Designing a minibinder for a Planctomycetota transcriptional repressor

This site on a transcriptional repressor from Planctomycetota mixes two kinds of chemistry: alanine, leucine and tyrosine lie along a helix among charged arginines and glutamates. A binder must cover nonpolar surface while leaving those charges with partners or access to water.

The target, possibly one domain of the protein: MSRSTQQRAAIRACLEAAPGPLLPEEVLAIAQRECATLGQATVYRTLAALELEGDVARVVAADGRARFERTQGHHHHFACRSCDRVFDVEGCRSSAAALTRGLPEGFVLEGHDVWLQGLCAGCAG

The starting binder, 82 residues long: QKSKRKKFREKLLRFLKELEEYEEYEKELDEAFEKFFEIYFKHGAKRRGGHGFGFENESEMWEAFEEIEKIFEKYKKKKKKQ

The two are predicted to dock like this:
Amino acid sequence: MSRSTQQRAAIRACLEAAPGPLLPEEVLAIAQRECATLGQATVYRTLAALELEGDVARVVAADGRARFERTQGHHHHFACRSCDRVFDVEGCRSSAAALTRGLPEGFVLEGHDVWLQGLCAGCAG
Amino acid sequence: QKSKRKKFREKLLRFLKELEEYEEYEKELDEAFEKFFEIYFKHGAKRRGGHGFGFENESEMWEAFEEIEKIFEKYKKKKKKQ
């Protein structure tokens, strides 16, 4: 197995195991445990390639920093204002009809995002 | 029009795949990548997952990518002369 294949696998596994999208430096810190020679430049290149291939999605919180997660079905995010972590939120309860009601005539709804803010369980206590 | 963005994304992906053929990178190339990706991940990364294109941001992104291409082409020439 090539070095790039091993590095790509470590980064993907890191994202799959996380409870929410990760900053590139968080990806590096976690994935280095499995692939000690992994550097920040390689994390960047790999995340970009995975994103361009559609395997990874970019998520940007209110802090303006891009986080990354494996591409998955439609879901939402929760940002903790204390620890700055972002967490996945299960499912979407919004209907297309409800979201479309406020759009000008002729607009095509192609998606939506919901952001929740507050304190995670670890910070709320 | 989104065709410029699509062309850039296609070009970047092809470039990154070509890089996978090479096992070693010079320090200069790694430093250039870090600079580019700081811009790239900032560019188009606005709140709520949106894509923001400021005129300066897009221009800066293209310039940084062109620099990486120049460095990589020099690297490829060195590898072929081995």

All structures here are computed, and the effect of each change is inferred from a model's assessment of the interface rather than measured. Each candidate alters the incumbent, the best binder so far, and its changes carry forward only if it takes over that role.

1. Q: R9, in the binder's first helix, rests against target L52. What does R9D do?
A: It is predicted to improve binding and gives a new incumbent. D9 still touches L52. Removing a long, positive side chain near an arginine-rich surface may be what helps.

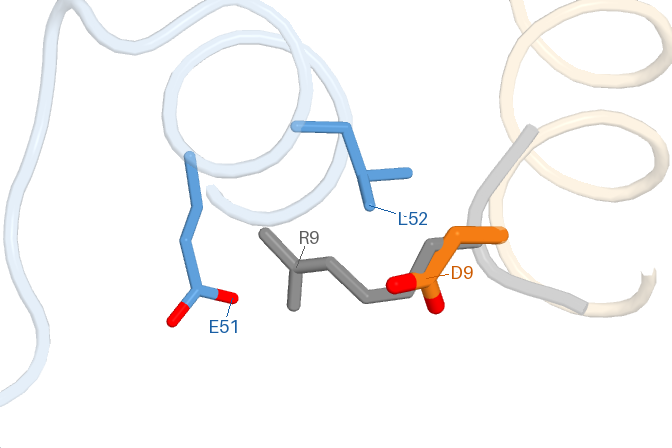
R9D beside target E51 and L52, with the old side chain gray, the new one orange and target residues blue. Throughout, dashed lines are the polar contacts of just the one model drawn; a bond that most other predictions lack is treated as absent in the text.

2. Q: E34, in the binder's second helix, lies against target A41 and Y44. How does E34D fare?
A: Predicted binding is about the same, so the incumbent stays. The shorter acid only grazes target Q40, A41 and Y44, while binder L13 picks up target A49. Glutamate's extra reach seems to add little.

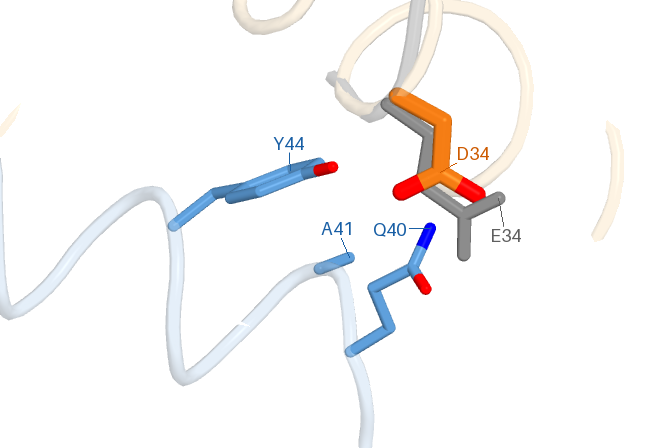
E34D with target Q40, A41 and Y44.

3. Q: Binder L16 touches target R45, A48 and A49, and binder E38 touches target Y44. What follows from L16I/E38N?
A: The pair makes little difference to predicted binding and is dropped. I16 keeps only A49, N38 hydrogen-bonds to Y44, and binder L13 also reaches A49. Gains and losses may cancel.

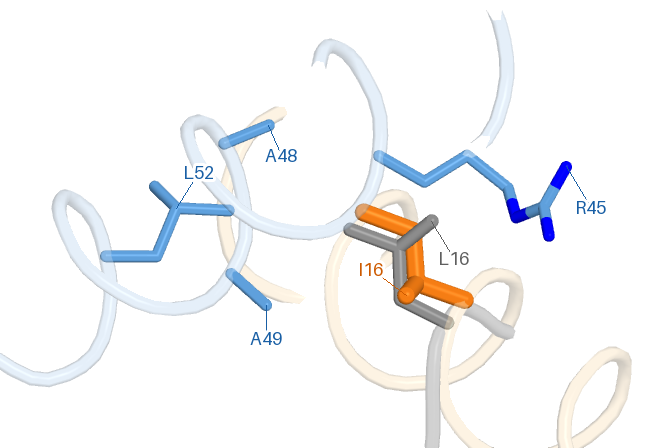
L16I with target R45, A48, A49 and L52.

4. Q: Binder F37, in the second helix, sits against target Y44, R45 and A48. What happens with F37D?
A: It is predicted to impair binding severely, and F37 stays. The binder can no longer be placed reliably. A small, charged side chain probably cannot replace the ring's broad nonpolar contact.

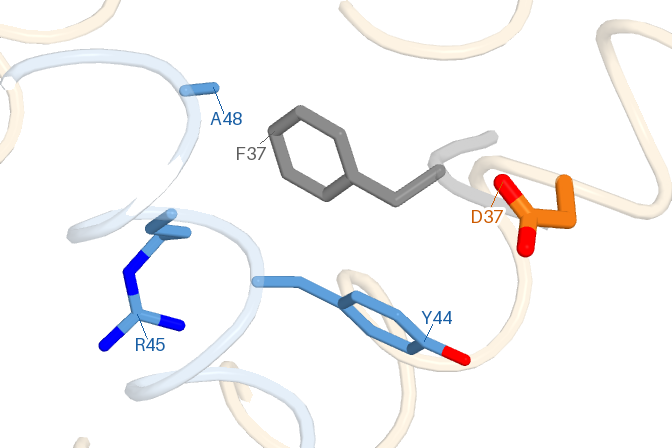
F37D laid onto the earlier design's pose, with target Y44, R45 and A48.

5. Q: From the first helix, binder L16 covers target R45, A48 and A49. What is the effect of L16Q?
A: This change is predicted to impair binding greatly and is discarded. No dependable arrangement of the complex emerges. The alanines' methyl groups offer an amide no hydrogen bonds, so burying it is likely costly.

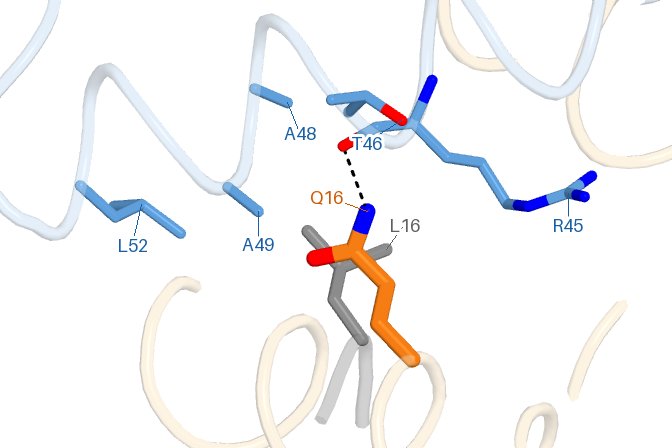
L16Q with target R45, T46, A48, A49 and L52.

6. Q: In the binder's first helix, D9 touches target L52 and K17 forms a salt bridge with target E53. What about D9L/K17R?
A: Predicted binding holds level, and the incumbent remains. L9 touches L52, while R17 keeps the bridge and also leans on E53. Unless the changes offset each other, position 9 does not need an acid.

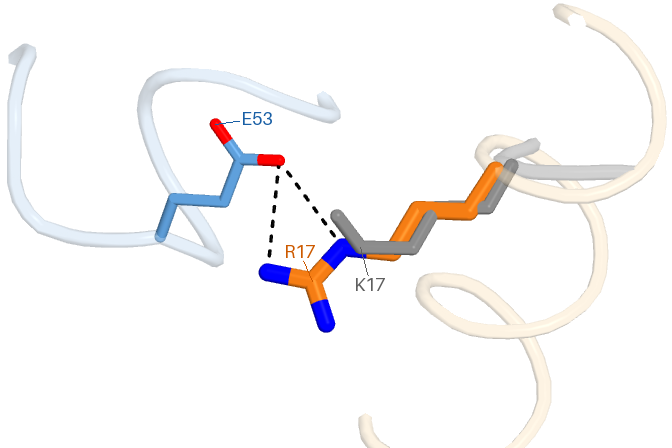
K17R with target E53.

7. Q: Binder L16 meets target R45, A48 and A49. How does L16Y fare?
A: Tyrosine is predicted to impair binding sharply, so leucine stays. The binder's placement is too uncertain to assign contacts. A large ring with a polar tip may not fit between the helices.

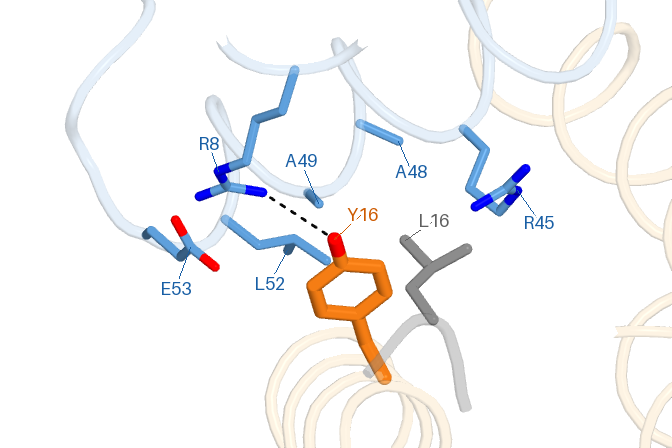
L16Y with target R8, R45, A48, A49, L52 and E53.

8. Q: Y25, in a binder loop, rests on target R45. What does Y25L do?
A: The candidate is predicted to improve binding and becomes the incumbent. L25 has no consistent contact with the target, so the contacts do not explain the gain.

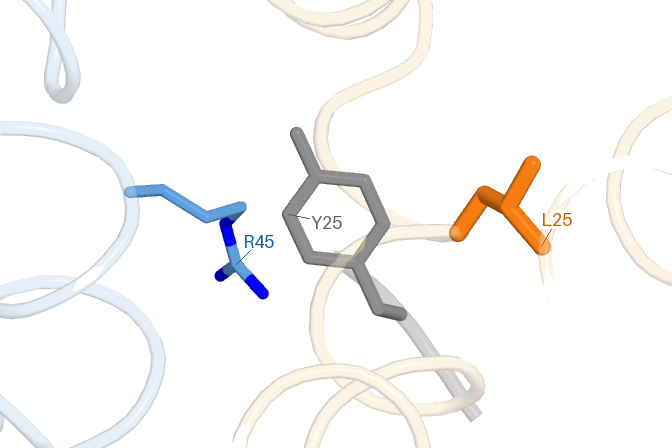
Y25L with target R45.

9. Q: Binder D30, in the second helix, touches target A41 and forms a salt bridge with target R45. What follows from D30N?
A: It is predicted to impair binding and is not kept. N30 still touches A41 and hydrogen-bonds to R45, and binder E24 gains a salt bridge with target R3. The neutral amide is probably a poorer partner for arginine than the acid.

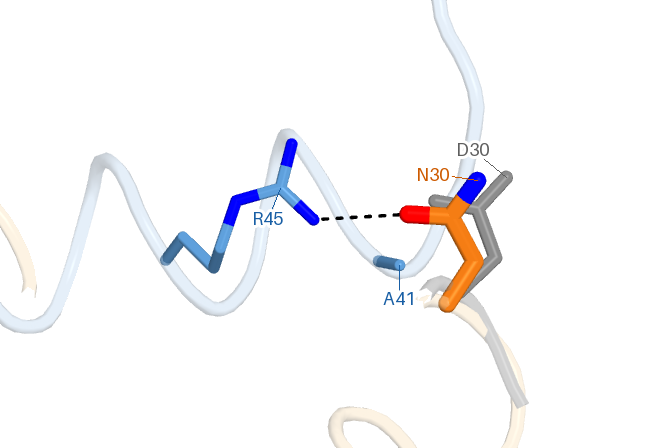
D30N with target A41 and R45.

10. Q: Binder E20, in the first helix, pairs with the opposite charge of target R8. What happens with E20Y?
A: The incumbent stands, as the change is predicted to impair binding. Y20 hydrogen-bonds to R8 instead. A bulky ring may suit this polar edge poorly.

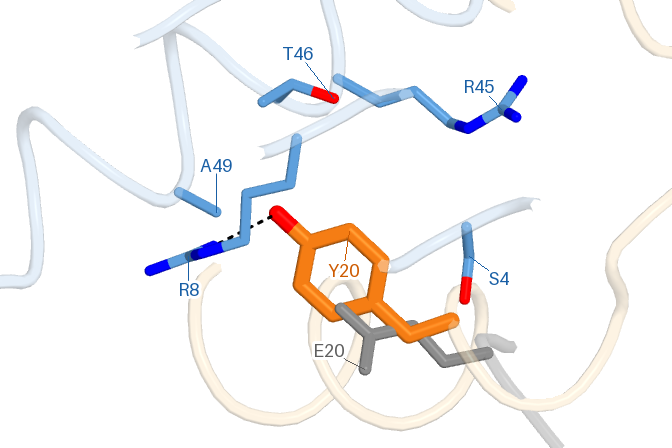
E20Y with target S4, R8, R45, T46 and A49.

11. Q: Binder F41, in the second helix, nestles among target Y44, A48, R58 and F68. What is the effect of F41Y?
A: One added hydroxyl is predicted to impair binding greatly, and F41 stays. Y41 loses A48 but retains the other neighbors. The largely nonpolar niche may lack room or a partner for that hydroxyl.

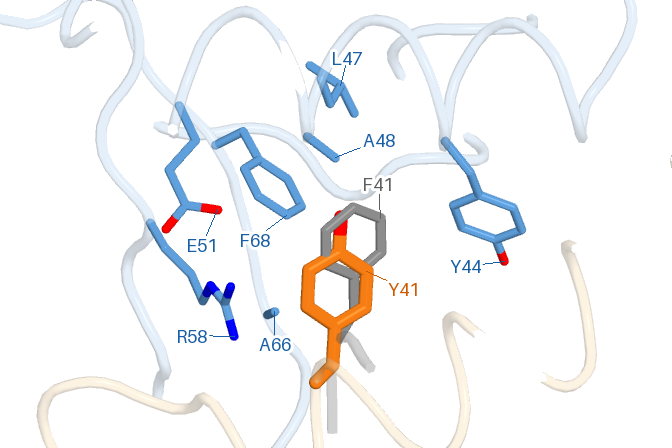
F41Y with target Y44, L47, A48, E51, R58, A66 and F68.

12. Q: Binder K17 bridges to target E53, and binder loop residue H43 makes a backbone hydrogen bond to target R58. How does K17R/H43L fare?
A: Predicted binding is essentially unchanged, and neither change is kept. R17 preserves the bridge and adds packing against E53. L43 retains the hydrogen bond, which presumably needs no particular side chain.

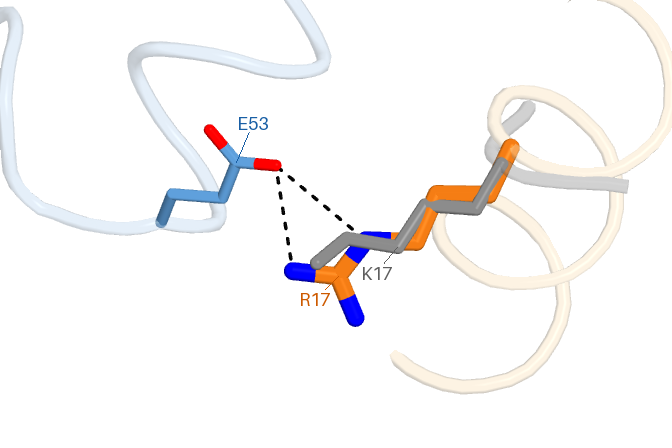
K17R beside target E53.

13. Q: Binder E34 contacts target A41 and Y44, and binder F37 contacts target Y44, R45 and A48. What does E34D/F37K do?
A: Together they are predicted to impair binding severely and are dropped. The complex has no trustworthy geometry. Since E34D alone is neutral in an earlier incumbent, F37K is the likely cause, suggesting that neither charge can replace the ring.

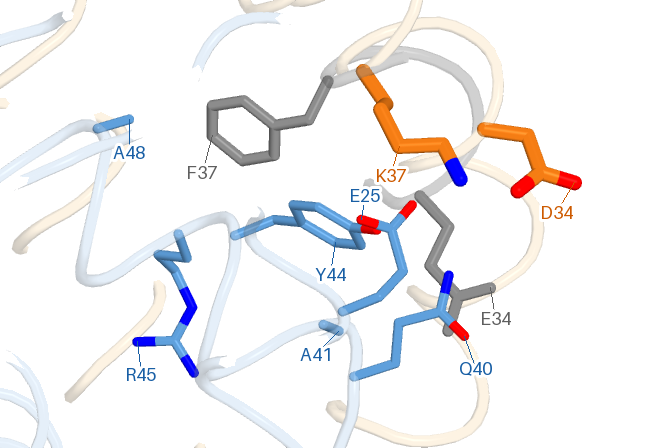
E34D/F37K with target E25, Q40, A41, Y44, R45 and A48.

14. Q: Binder E20 forms a salt bridge with target R8. What follows from E20R?
A: Reversing the charge is predicted to impair binding, so E20 remains. R20 bridges to target E53 but lies close to R8, where repulsion may outweigh the new pairing.

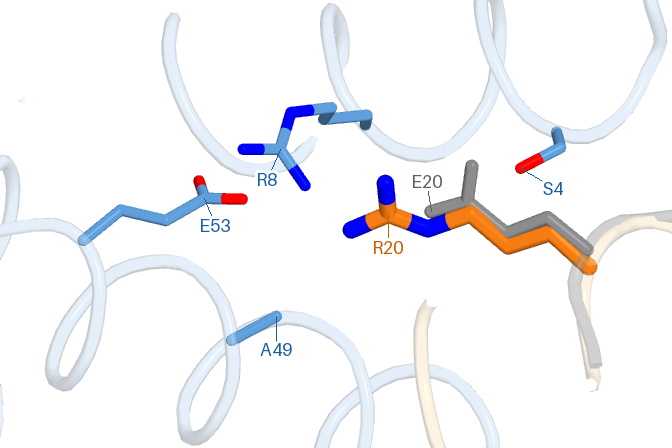
E20R with target S4, R8, A49 and E53.

15. Q: Binder L12, in the first helix, touches target L52. What happens with L12F?
A: It is predicted to impair binding heavily and is discarded. F12 reaches target A48 as well as L52, while binder L19 meets target R45 and binder E23 hydrogen-bonds to the backbone of target S4. However, binder D30 loses its bridge to R45, binder F33 leaves R45, and binder E34 leaves target A41. The larger ring may pry the second helix away.

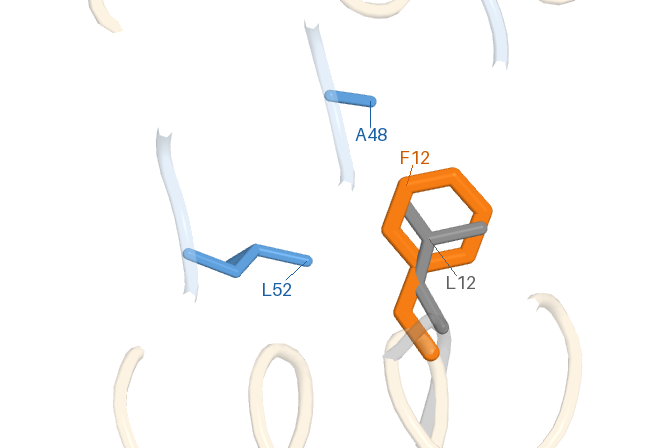
L12F with target A48 and L52.

16. Q: Binder E34 lies against target A41 and Y44, and binder H43 has a backbone hydrogen bond to target R58. What about E34I/H43L?
A: This pair is predicted to improve binding, and both changes enter the incumbent. I34 covers target Q40, A41 and Y44, L43 only brushes R58, and binder F53 meets target G64. Better nonpolar packing by isoleucine is plausible, given that K17R/H43L is neutral, but neither change is tested alone.

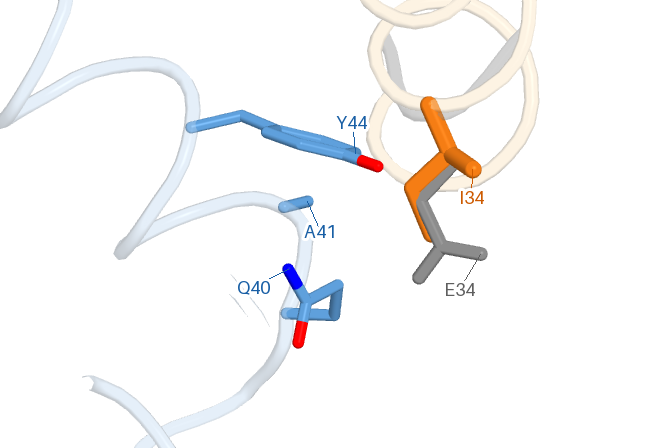
E34I with target Q40, A41 and Y44.

17. Q: Binder L13, in the first helix, touches target A49, L52 and E53, while binder L25 skims target R45. How does L13I/L25K fare?
A: The candidate is predicted to impair binding and is set aside. I13 keeps only L52, and K25 finds no lasting partner. The binder shifts, bringing its L19 onto R45 but breaking the salt bridges from its K17 and D30. Either isoleucine's branching near the backbone or the added positive charge could be responsible.

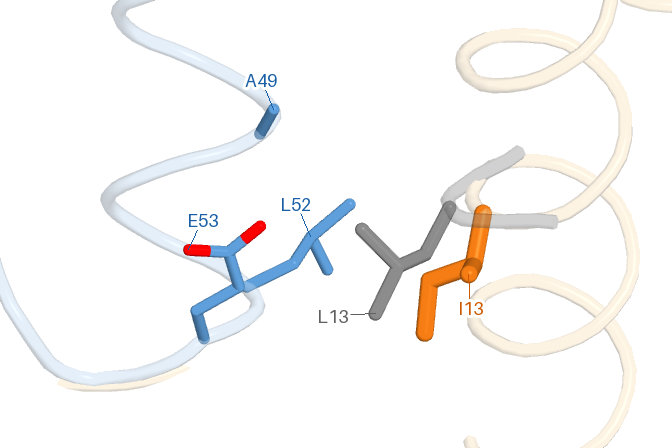
L13I with target A49, L52 and E53.

18. Q: Binder E20 reaches target R8 in a salt bridge. What does E20D do?
A: Predicted binding stays much the same, and the incumbent is retained. D20 loses the bridge and only grazes target S4, but binder K17 no longer sits near the like charge of R8. These effects may balance, and the bridge itself appears dispensable.

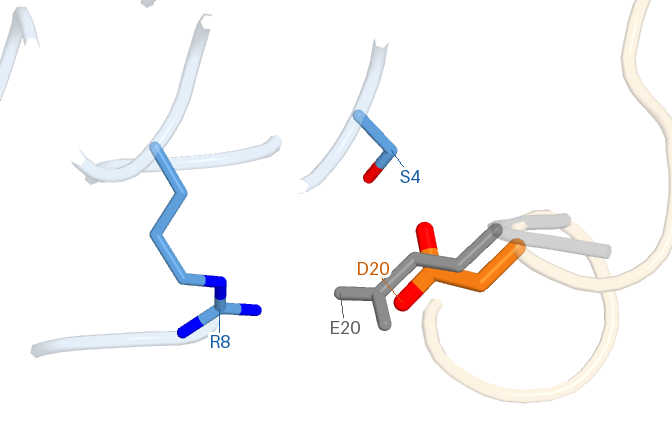
E20D with target S4 and R8.

The best design is candidate 16, which carries R9D/Y25L/E34I/H43L and is predicted to bind far better than the start, with a confidently modelled interface.

Its sequence: QKSKRKKFDEKLLRFLKELEEYEELEKELDEAFIKFFEIYFKLGAKRRGGHGFGFENESEMWEAFEEIEKIFEKYKKKKKKQ

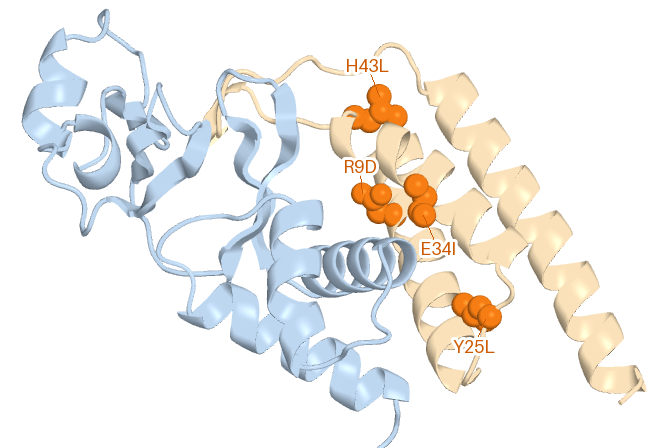
The final complex, with the target pale blue, the binder pale orange and side chains that differ from the start as orange spheres.

The predictions favor a closely fitted nonpolar core on two binder helices. In the first, leucines at 12, 13 and 16 cover the target helix from R45 to E53. In the second, phenylalanines at 37 and 41 lie against target Y44 and A48, with binder F33 and I34 extending the contact toward target Q40.

Around this core, the predictions favor an acid at binder position 30 for target R45, and either acid at binder position 20. Lysine or arginine at binder position 17 can pair with target E53. Binder position 9 does better with aspartate than arginine and seems to accept leucine, while position 25 prefers leucine to tyrosine for unclear reasons.

The binder changes to avoid are charge at 37, glutamine or tyrosine at 16, a hydroxyl on the ring at 41, extra bulk at 12, loss of charge at 30, and tyrosine or arginine at 20.